# Redesigning a minibinder against a DUF86 domain-containing protein

The binder covered a largely helical surface on a DUF86 domain-containing protein from Pseudonocardiaceae, where tyrosines and small nonpolar side chains lie among acidic ones. All structures were modeled, so every effect on binding is a prediction rather than a measurement.

Target sequence: MKRSTFDRLNDILDAAERARRICPPDPAGMAEDTIQLSLTKLVEIIGEAANHVDAEVRAAHPGIPWRKIVGMRNHTVHNYVEVDLYTVWAVVAEELPRLVPQIKAILETLPDQD

Starting binder, 94 residues: MALSSLSRAQRARLKTAIRFAVAQARERFAGRPFTEEDVIEFATELLRKIMNYFGDDDDDAFSDFTRDDYRDVILDYFEEHLLEELLERIRRRR

Folding the sequences together gives this model.
Amino acid sequence: MKRSTFDRLNDILDAAERARRICPPDPAGMAEDTIQLSLTKLVEIIGEAANHVDAEVRAAHPGIPWRKIVGMRNHTVHNYVEVDLYTVWAVVAEELPRLVPQIKAILETLPDQD
Amino acid sequence: MALSSLSRAQRARLKTAIRFAVAQARERFAGRPFTEEDVIEFATELLRKIMNYFGDDDDDAFSDFTRDDYRDVILDYFEEHLLEELLERIRRRR
């Protein structure tokens, strides 16, 4: 039994809520090491979960930018600290709030998980 | 350049990125010899990289921004804060 698309979508929502709680109101707050590492990891978790959502479900919801979301798996801090700091912050502060309602809408369309 | 054509949200994003780029430039040069041009150049390049990597597919407003446009907004920011820069220089004399 594979881990369900329902479980993967809930993983996205859980990680997004955790990221929202940690996210500083200004990108200068990303200078705090714990915040930076936590948000970077949460964004990677979201991308990985999206990669495991069933292709049929993704195809049914083309308004969601699945390629961009799955690409967040590779969003690791490496070579451009200042760009990476701002990038992770902007994903959490600007993109995730738009993504969350769309993921919830998909969950409403899936069969119940008893 | 077309600052007036930006939406409110686009202007807010630019303003946040400018503050961040200037703050990072000041941090990079803190406690070492530097010229004002060094700070401006670093902040301009950082702002340009941020805005170019963050442009939405649906938001082409910043695709028309040149390096000189980014430099101009960085210079405007410094001009608005000239008194703060002077006071910071006085504080750093040790």
């Amino acid at each position: 039994m594979k881990r369900s698309t329902f479980d993967r979508l809930n993983d996205i929502l859980d990680a997004a809520e955790r990221a929202r709680r940690i996210c500083p109101p200004d990108p200068a707050g990303m200078a705090e090491d714990t915040i930076q590492l936590s948000l970077t990891k949460l964004v990677e978790i979201i991308g990985e979960a999206a990669n495991h959502v069933d292709a049929e479900v993704r195809a049914a919801h083309p308004g969601i930018p699945w390629r961009k979301i799955v690409g967040m798996r590779n969003h690791t801090v490496h070579n451009y600290v200042e760009v990476d700091l701002y990038t992770v912050w902007a994903v959490v502060a600007e993109e995730l709030p738009r993504l969350v309602p769309q993921i919830k809408a998909i969950l409403e369309t899936l069969p119940d998980q008893d | 350049m077309a600052l007036s054509s930006l939406s409110r949200a686009q202007r807010a994003r630019l303003k946040t990125a400018i503050r961040f780029a200037v703050a990072q430039a000041r941090e990079r040069f803190a406690g070492r010899p530097f010229t004002e041009e060094d700070v401006i150049e670093f902040a301009t390049e950082l702002l340009r990289k941020i805005m170019n990597y963050f442009g939405d597919d649906d938001d082409d407003a910043f695709s028309d921004f040149t390096r000189d446009d980014y430099r101009d907004v960085i210079l405007d920011y410094f001009e608005e804060h000239l008194l703060e820069e002077l006071l910071e220089r006085i504080r750093r004399r040790r």

Two binder helices formed the initial interface. Phe20 on the first lay against the target's Pro27, Glu82 and Tyr86, while Ile50 and Phe54 on the second also met Tyr86. Each round changed the best binder so far, called the reference, and was compared with it.

## Round 1: F20V/Q24Y/K49M

F20V/Q24Y/K49M ranked lower than the starting design and gave no reliable pose. Binder Phe20 and Gln24 had shared target Glu82, while Lys49 only grazed Tyr80 and Val83. Valine may have been too small to replace the ring, although the other changes could have contributed.

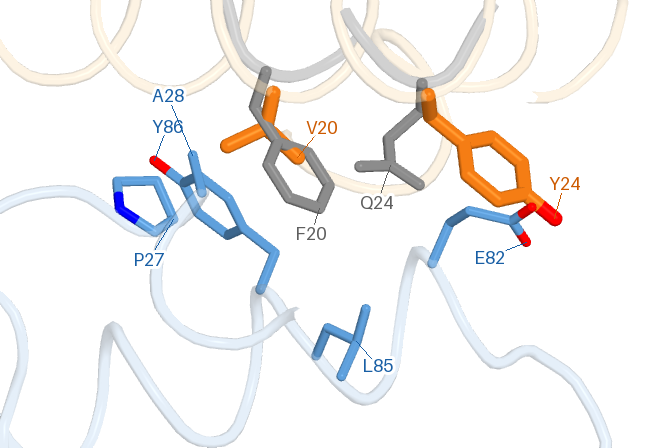
F20V/Q24Y overlaid on the earlier pose, with old side chains gray, new ones orange, and target residues including Pro27, Glu82 and Tyr86 blue. These views use one predicted model apiece and draw its polar contacts as dashes; the text follows the consensus of the predictions, so the two can differ.

## Round 2: F54Y

F54Y was predicted to bind more tightly and became the reference. On the second helix, Phe54 had rested against target Tyr86 and Ala90. Tyrosine kept the Tyr86 packing and hydrogen-bonded to Tyr86 and Glu94, suggesting that its hydroxyl suited this partly polar patch.

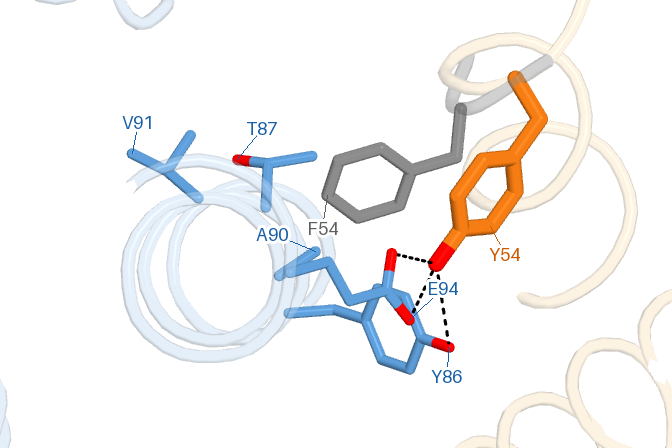
F54Y with target Tyr86, Ala90 and Glu94.

## Round 3: R8P/F42Y

R8P/F42Y was a poorer predicted binder. Neither residue at binder position 8 held a lasting contact. Phe42 had packed against target Tyr80, whereas Tyr42 merely brushed Glu82, and binder Tyr54 lost its hydrogen bond to Tyr86.

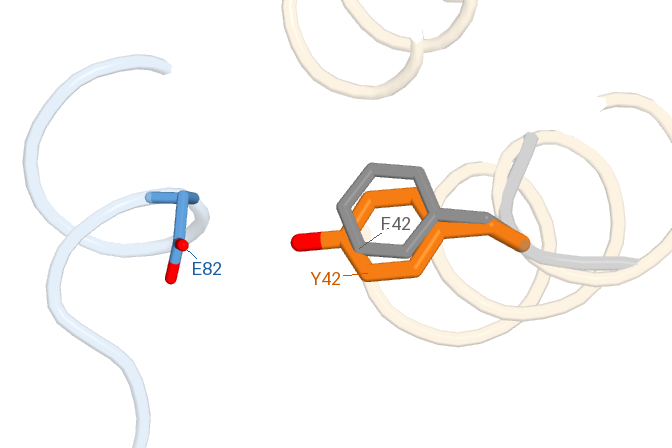
F42Y near target Glu82, with the old binder overlaid on the new pose.

## Round 4: F42Y

Alone, F42Y was also predicted to destabilize the complex. Tyr42 exchanged packing on target Tyr80 for a hydrogen bond to Glu82. Binder Leu46 and Lys49 lost contact with target Val83, and the Tyr54 bond to Tyr86 disappeared again. In this setting, the new bond apparently cost more than it supplied.

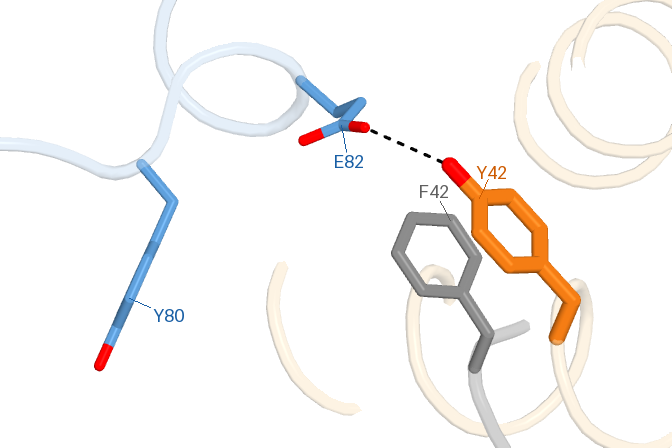
F42Y with target Tyr80 and Glu82.

## Round 5: E45M/D57M

E45M/D57M was expected to be a stronger binder and was carried forward. Met45 lay against target Tyr80, as glutamate had. Where Asp57 had lacked a steady partner, Met57 reached target Lys68 and Glu95, whose side chains offer nonpolar stems. The backbone of binder Asp56 also gained a hydrogen bond to Lys68, though Leu46 left Val83. The extended interface may explain the pair's advantage.

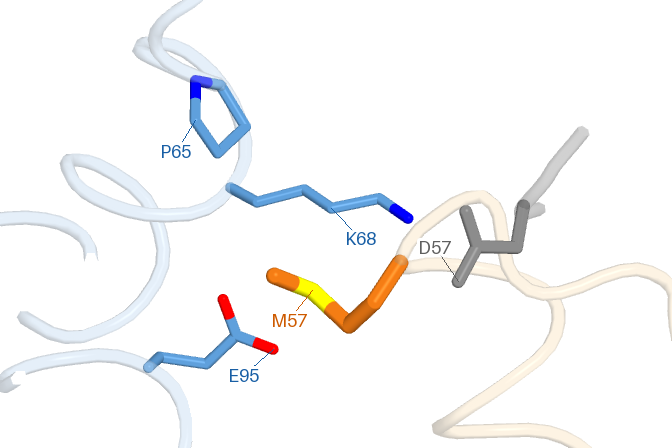
D57M near target Pro65, Lys68 and Glu95, with the old binder overlaid on the new pose.

## Round 6: E27K/K49G

E27K/K49G ranked higher and became the reference. Binder Lys27 just reached target Ala31, where glutamate had made no steady contact. Gly49 gave up lysine's packing on target Tyr80 and Val83, only skimming the latter, and binder Thr16 lost target Trp89. These contacts did not explain the gain.

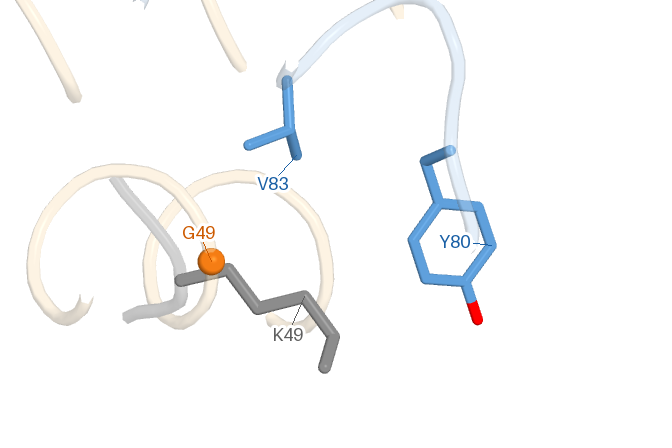
K49G with target Tyr80 and Val83.

## Round 7: T16Y/M57D

T16Y/M57D was predicted to bind much more weakly, with no dependable pose. A bulky ring replaced Thr16 beside target Pro27, and aspartate replaced the methionine that had met Lys68 and Glu95. Earlier designs had docked with Asp57, so crowding at position 16 may have added to the loss.

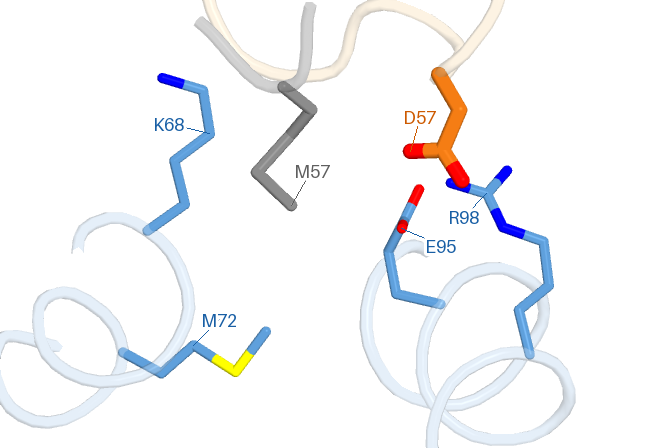
M57D overlaid on the earlier pose, near target Lys68, Glu95 and Arg98.

## Round 8: F20L/K27R/M45I

F20L/K27R/M45I ranked far lower and could not be placed with confidence. Binder Phe20 had spanned target Pro27 and Tyr86, Met45 had met Tyr80, and Lys27 had scarcely reached Ala31. Leucine and isoleucine are hydrophobic too, so a poorer fit in shape was a plausible cause.

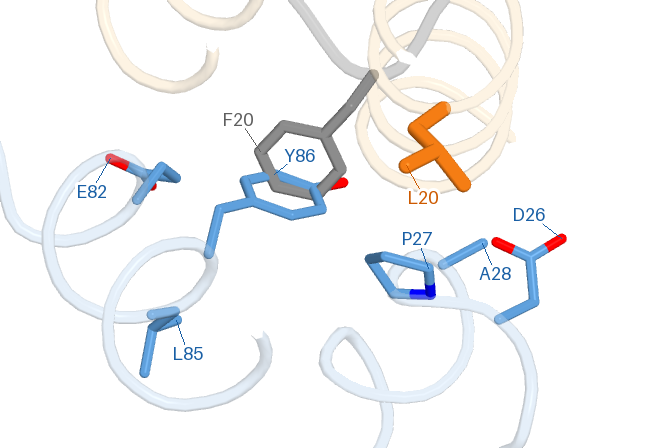
F20L with target Pro27, Glu82 and Tyr86.

## Round 9: R28K/D58G/E85P

R28K/D58G/E85P was predicted to stabilize the complex, and all three changes were kept. Yet binder Lys28 lost arginine's salt bridge to target Glu82, and Gly58, in a loop, lost aspartate's bridge to Lys68. Position 85, on the binder's third helix, had no steady target contact before or after. The contacts left this improvement unexplained.

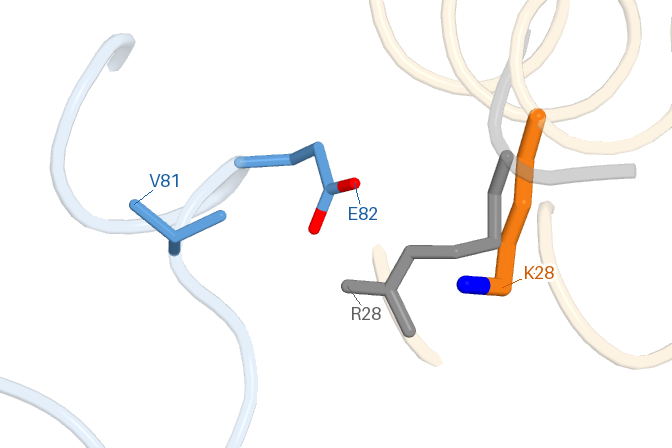
R28K with target Val81 and Glu82.

## Round 10: Q24Y/Y53V

Q24Y/Y53V was a much poorer predicted binder. Tyr24 preserved glutamine's packing on target Glu82. Binder Tyr53 had covered target Thr87, Ala90 and Val91, but valine met His78 and Thr87 instead. Uncovering the nonpolar patch was the likelier cause, though it was not tested separately.

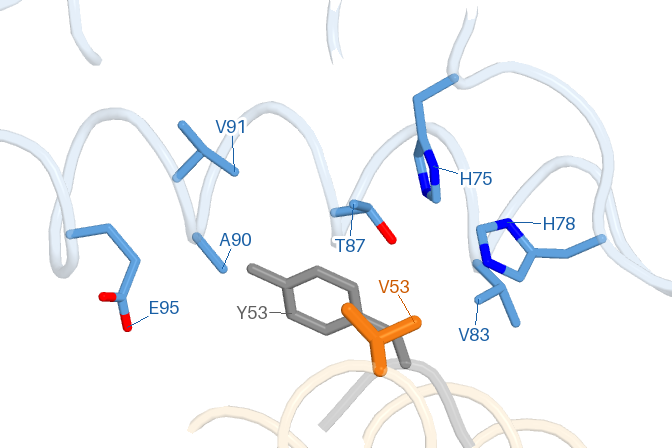
Y53V with target His78, Thr87, Ala90 and Val91.

## Round 11: Q24M/D59K

Q24M/D59K was expected to be a weaker binder. Met24 added target Ala31 to the Glu82 contact. Lys59, replacing an unengaged loop aspartate, formed a salt bridge with target Glu95 but approached the positive Arg98. Meanwhile, binder Arg13 left both its partner Glu94 and nearby Arg98, and Tyr53 lost Val91. The losses may have outweighed the additions.

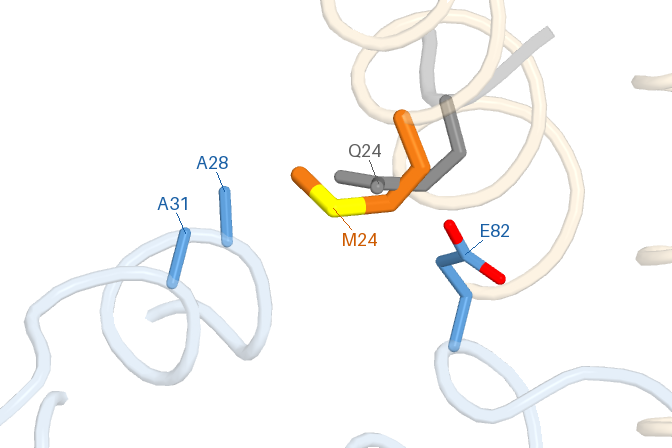
Q24M with target Ala28, Ala31 and Glu82.

## Round 12: Y54E

Y54E was predicted to destabilize the complex severely. Glutamate retained none of tyrosine's packing or hydrogen bonds with target Tyr86 and Glu94, and Glu94 may have repelled it. The effect spread along the helix: binder Tyr53 lost target Ala90 and Val91, and Met57 lost Glu95.

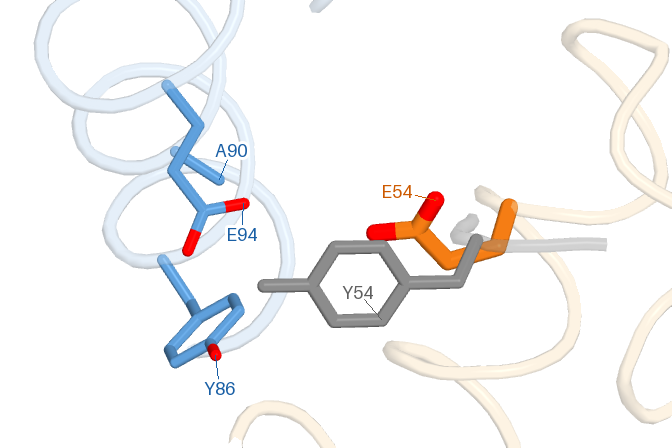
Y54E with target Tyr86, Ala90 and Glu94.

## Round 13: R13K

R13K ranked about level with the reference and was not adopted. On the first helix, Arg13 had formed a salt bridge with target Glu94 while lying near Arg98. Lysine only brushed Tyr86 and Glu94, so lost attraction and relieved repulsion may have canceled.

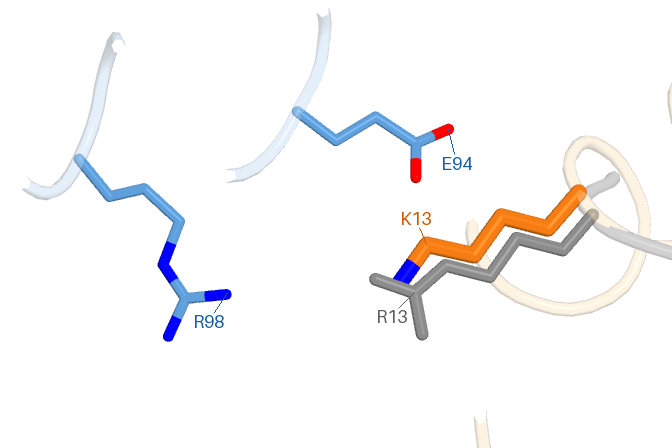
R13K with target Glu94 and Arg98.

## Round 14: R19M/K27R/F42H

R19M/K27R/F42H left predicted binding essentially unchanged, and the reference stood. Met19 lost arginine's salt bridge to target Asp26, while Arg27, like lysine, grazed Ala31. His42 kept a ring against target Tyr80 and replaced packing on Glu82 with a hydrogen bond. Either these differences were minor or they offset one another.

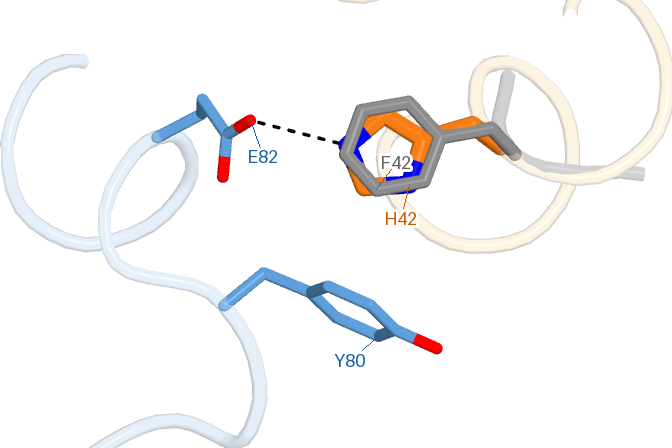
F42H with target Tyr80 and Glu82.

## Round 15: K27L/I50W/Y54W

K27L/I50W/Y54W was expected to be a far weaker binder and yielded no trustworthy pose. Binder Lys27 had been peripheral, but Ile50 had fitted against target Val83 and Tyr86, and Tyr54 had bonded to Tyr86 and Glu94. Two tryptophans may have crowded this region while also removing the tyrosine hydroxyl.

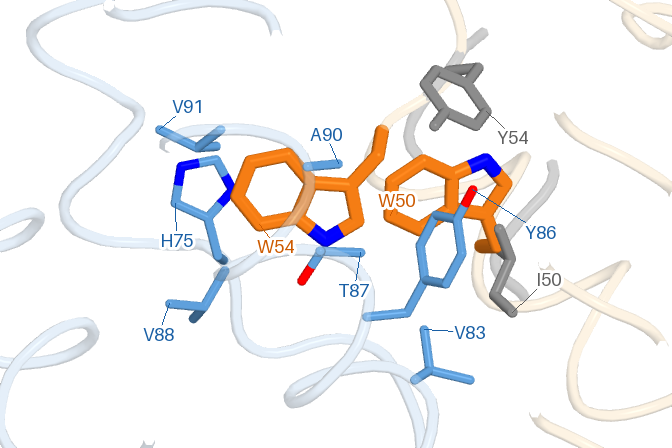
I50W/Y54W overlaid on the earlier pose, near target Val83, Tyr86 and Ala90.

## Round 16: Y54M

Y54M ranked far below the reference. Methionine still packed against target Tyr86 but lost the Glu94 contact and tyrosine's hydrogen bonds. Binder Arg13 gained packing on Glu94 and moved away from Arg98, without rescuing the design. Together with the phenylalanine and glutamate results, this suggested that position 54 benefited from both ring and hydroxyl.

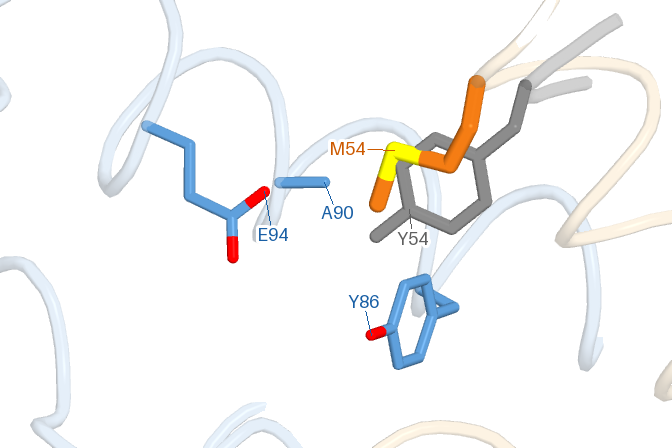
Y54M with target Tyr86, Ala90 and Glu94.

## Round 17: I50Y

With I50Y, the design was predicted to bind far more weakly, and no convincing pose emerged. Isoleucine had nestled against target Val83 and Tyr86. This single change suggested too little room there for a large ring, consistent with the earlier variant containing Trp50.

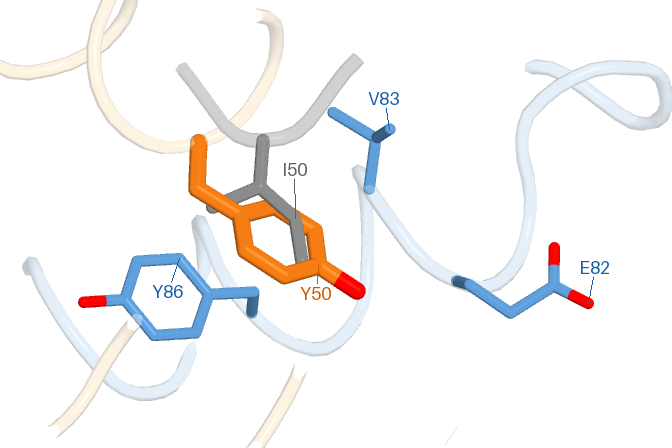
I50Y with target Glu82, Val83 and Tyr86.

## Round 18: F20V/Q24K/F42L

F20V/Q24K/F42L was a far poorer predicted binder, again without a reliable pose. All three original residues had packed on target Glu82, with Phe20 also covering Pro27 and Tyr86, and Phe42 covering Tyr80. Removing both rings probably thinned the packing, and lysine's potential attraction to Glu82 did not make up for the loss.

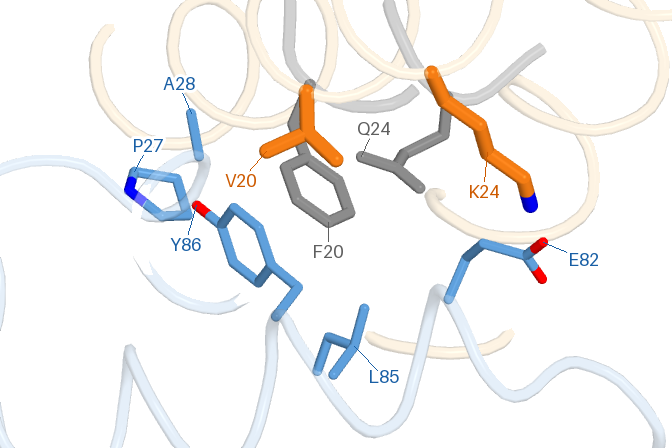
F20V/Q24K overlaid on the earlier pose, near target Pro27, Glu82 and Tyr86.

## Round 19: F42Y/D59K

F42Y/D59K ranked about the same as the reference and was not kept. Unlike in round 4, Tyr42 hydrogen-bonded to target Glu82 while preserving phenylalanine's packing, here on Tyr80 and Glu82. Binder Lys59 again paired with target Glu95 near Arg98, as Arg13 left Glu94 and Arg98. One salt bridge seemed simply to replace another.

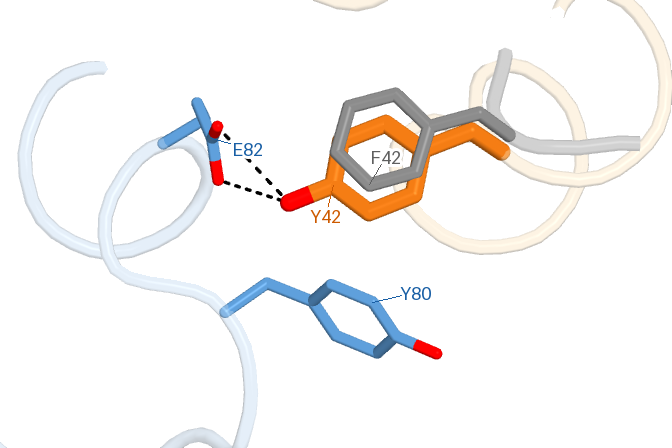
F42Y with target Tyr80 and Glu82.

## The final design

The best design came from round 9 and carried E27K/R28K/E45M/K49G/F54Y/D57M/D58G/E85P. It ranked far higher than the start, and its interface was modeled with confidence.

Final binder: MALSSLSRAQRARLKTAIRFAVAQARKKFAGRPFTEEDVIEFATMLLRGIMNYYGDMGDDAFSDFTRDDYRDVILDYFEEHLLEPLLERIRRRR

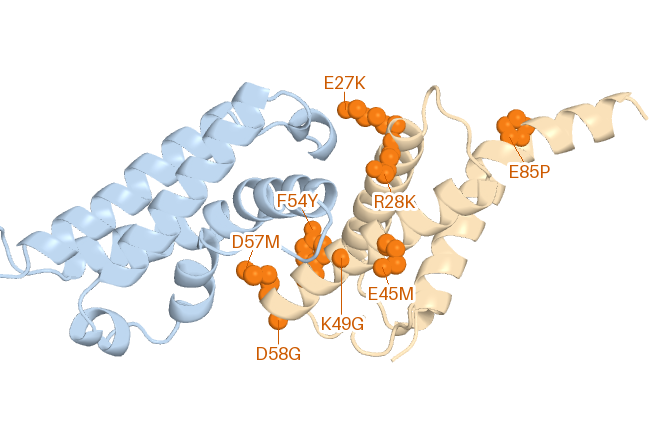
The final complex, with the target pale blue, the binder pale orange, and side chains that differ from the start as orange spheres.

## What this target wants from a binder

The predictions favored close packing around target Tyr86. The clearest preferences were tyrosine at binder position 54, hydrogen-bonding to Tyr86 and Glu94, and a compact hydrophobic residue such as isoleucine at 50. Combined changes gave less direct support for phenylalanine at 20, tyrosine at 53 over target Ala90 and Val91, and methionines at 45 and 57, against Tyr80 and Lys68/Glu95 respectively. At binder position 42, no alternative improved on phenylalanine.

The predictions disfavored large rings at binder position 50 and replacements for Tyr54. Every variant that shrank Phe20 or Tyr53 also ranked lower. Salt bridges appeared more expendable, and added polar contacts offered no predicted advantage when existing packing was lost.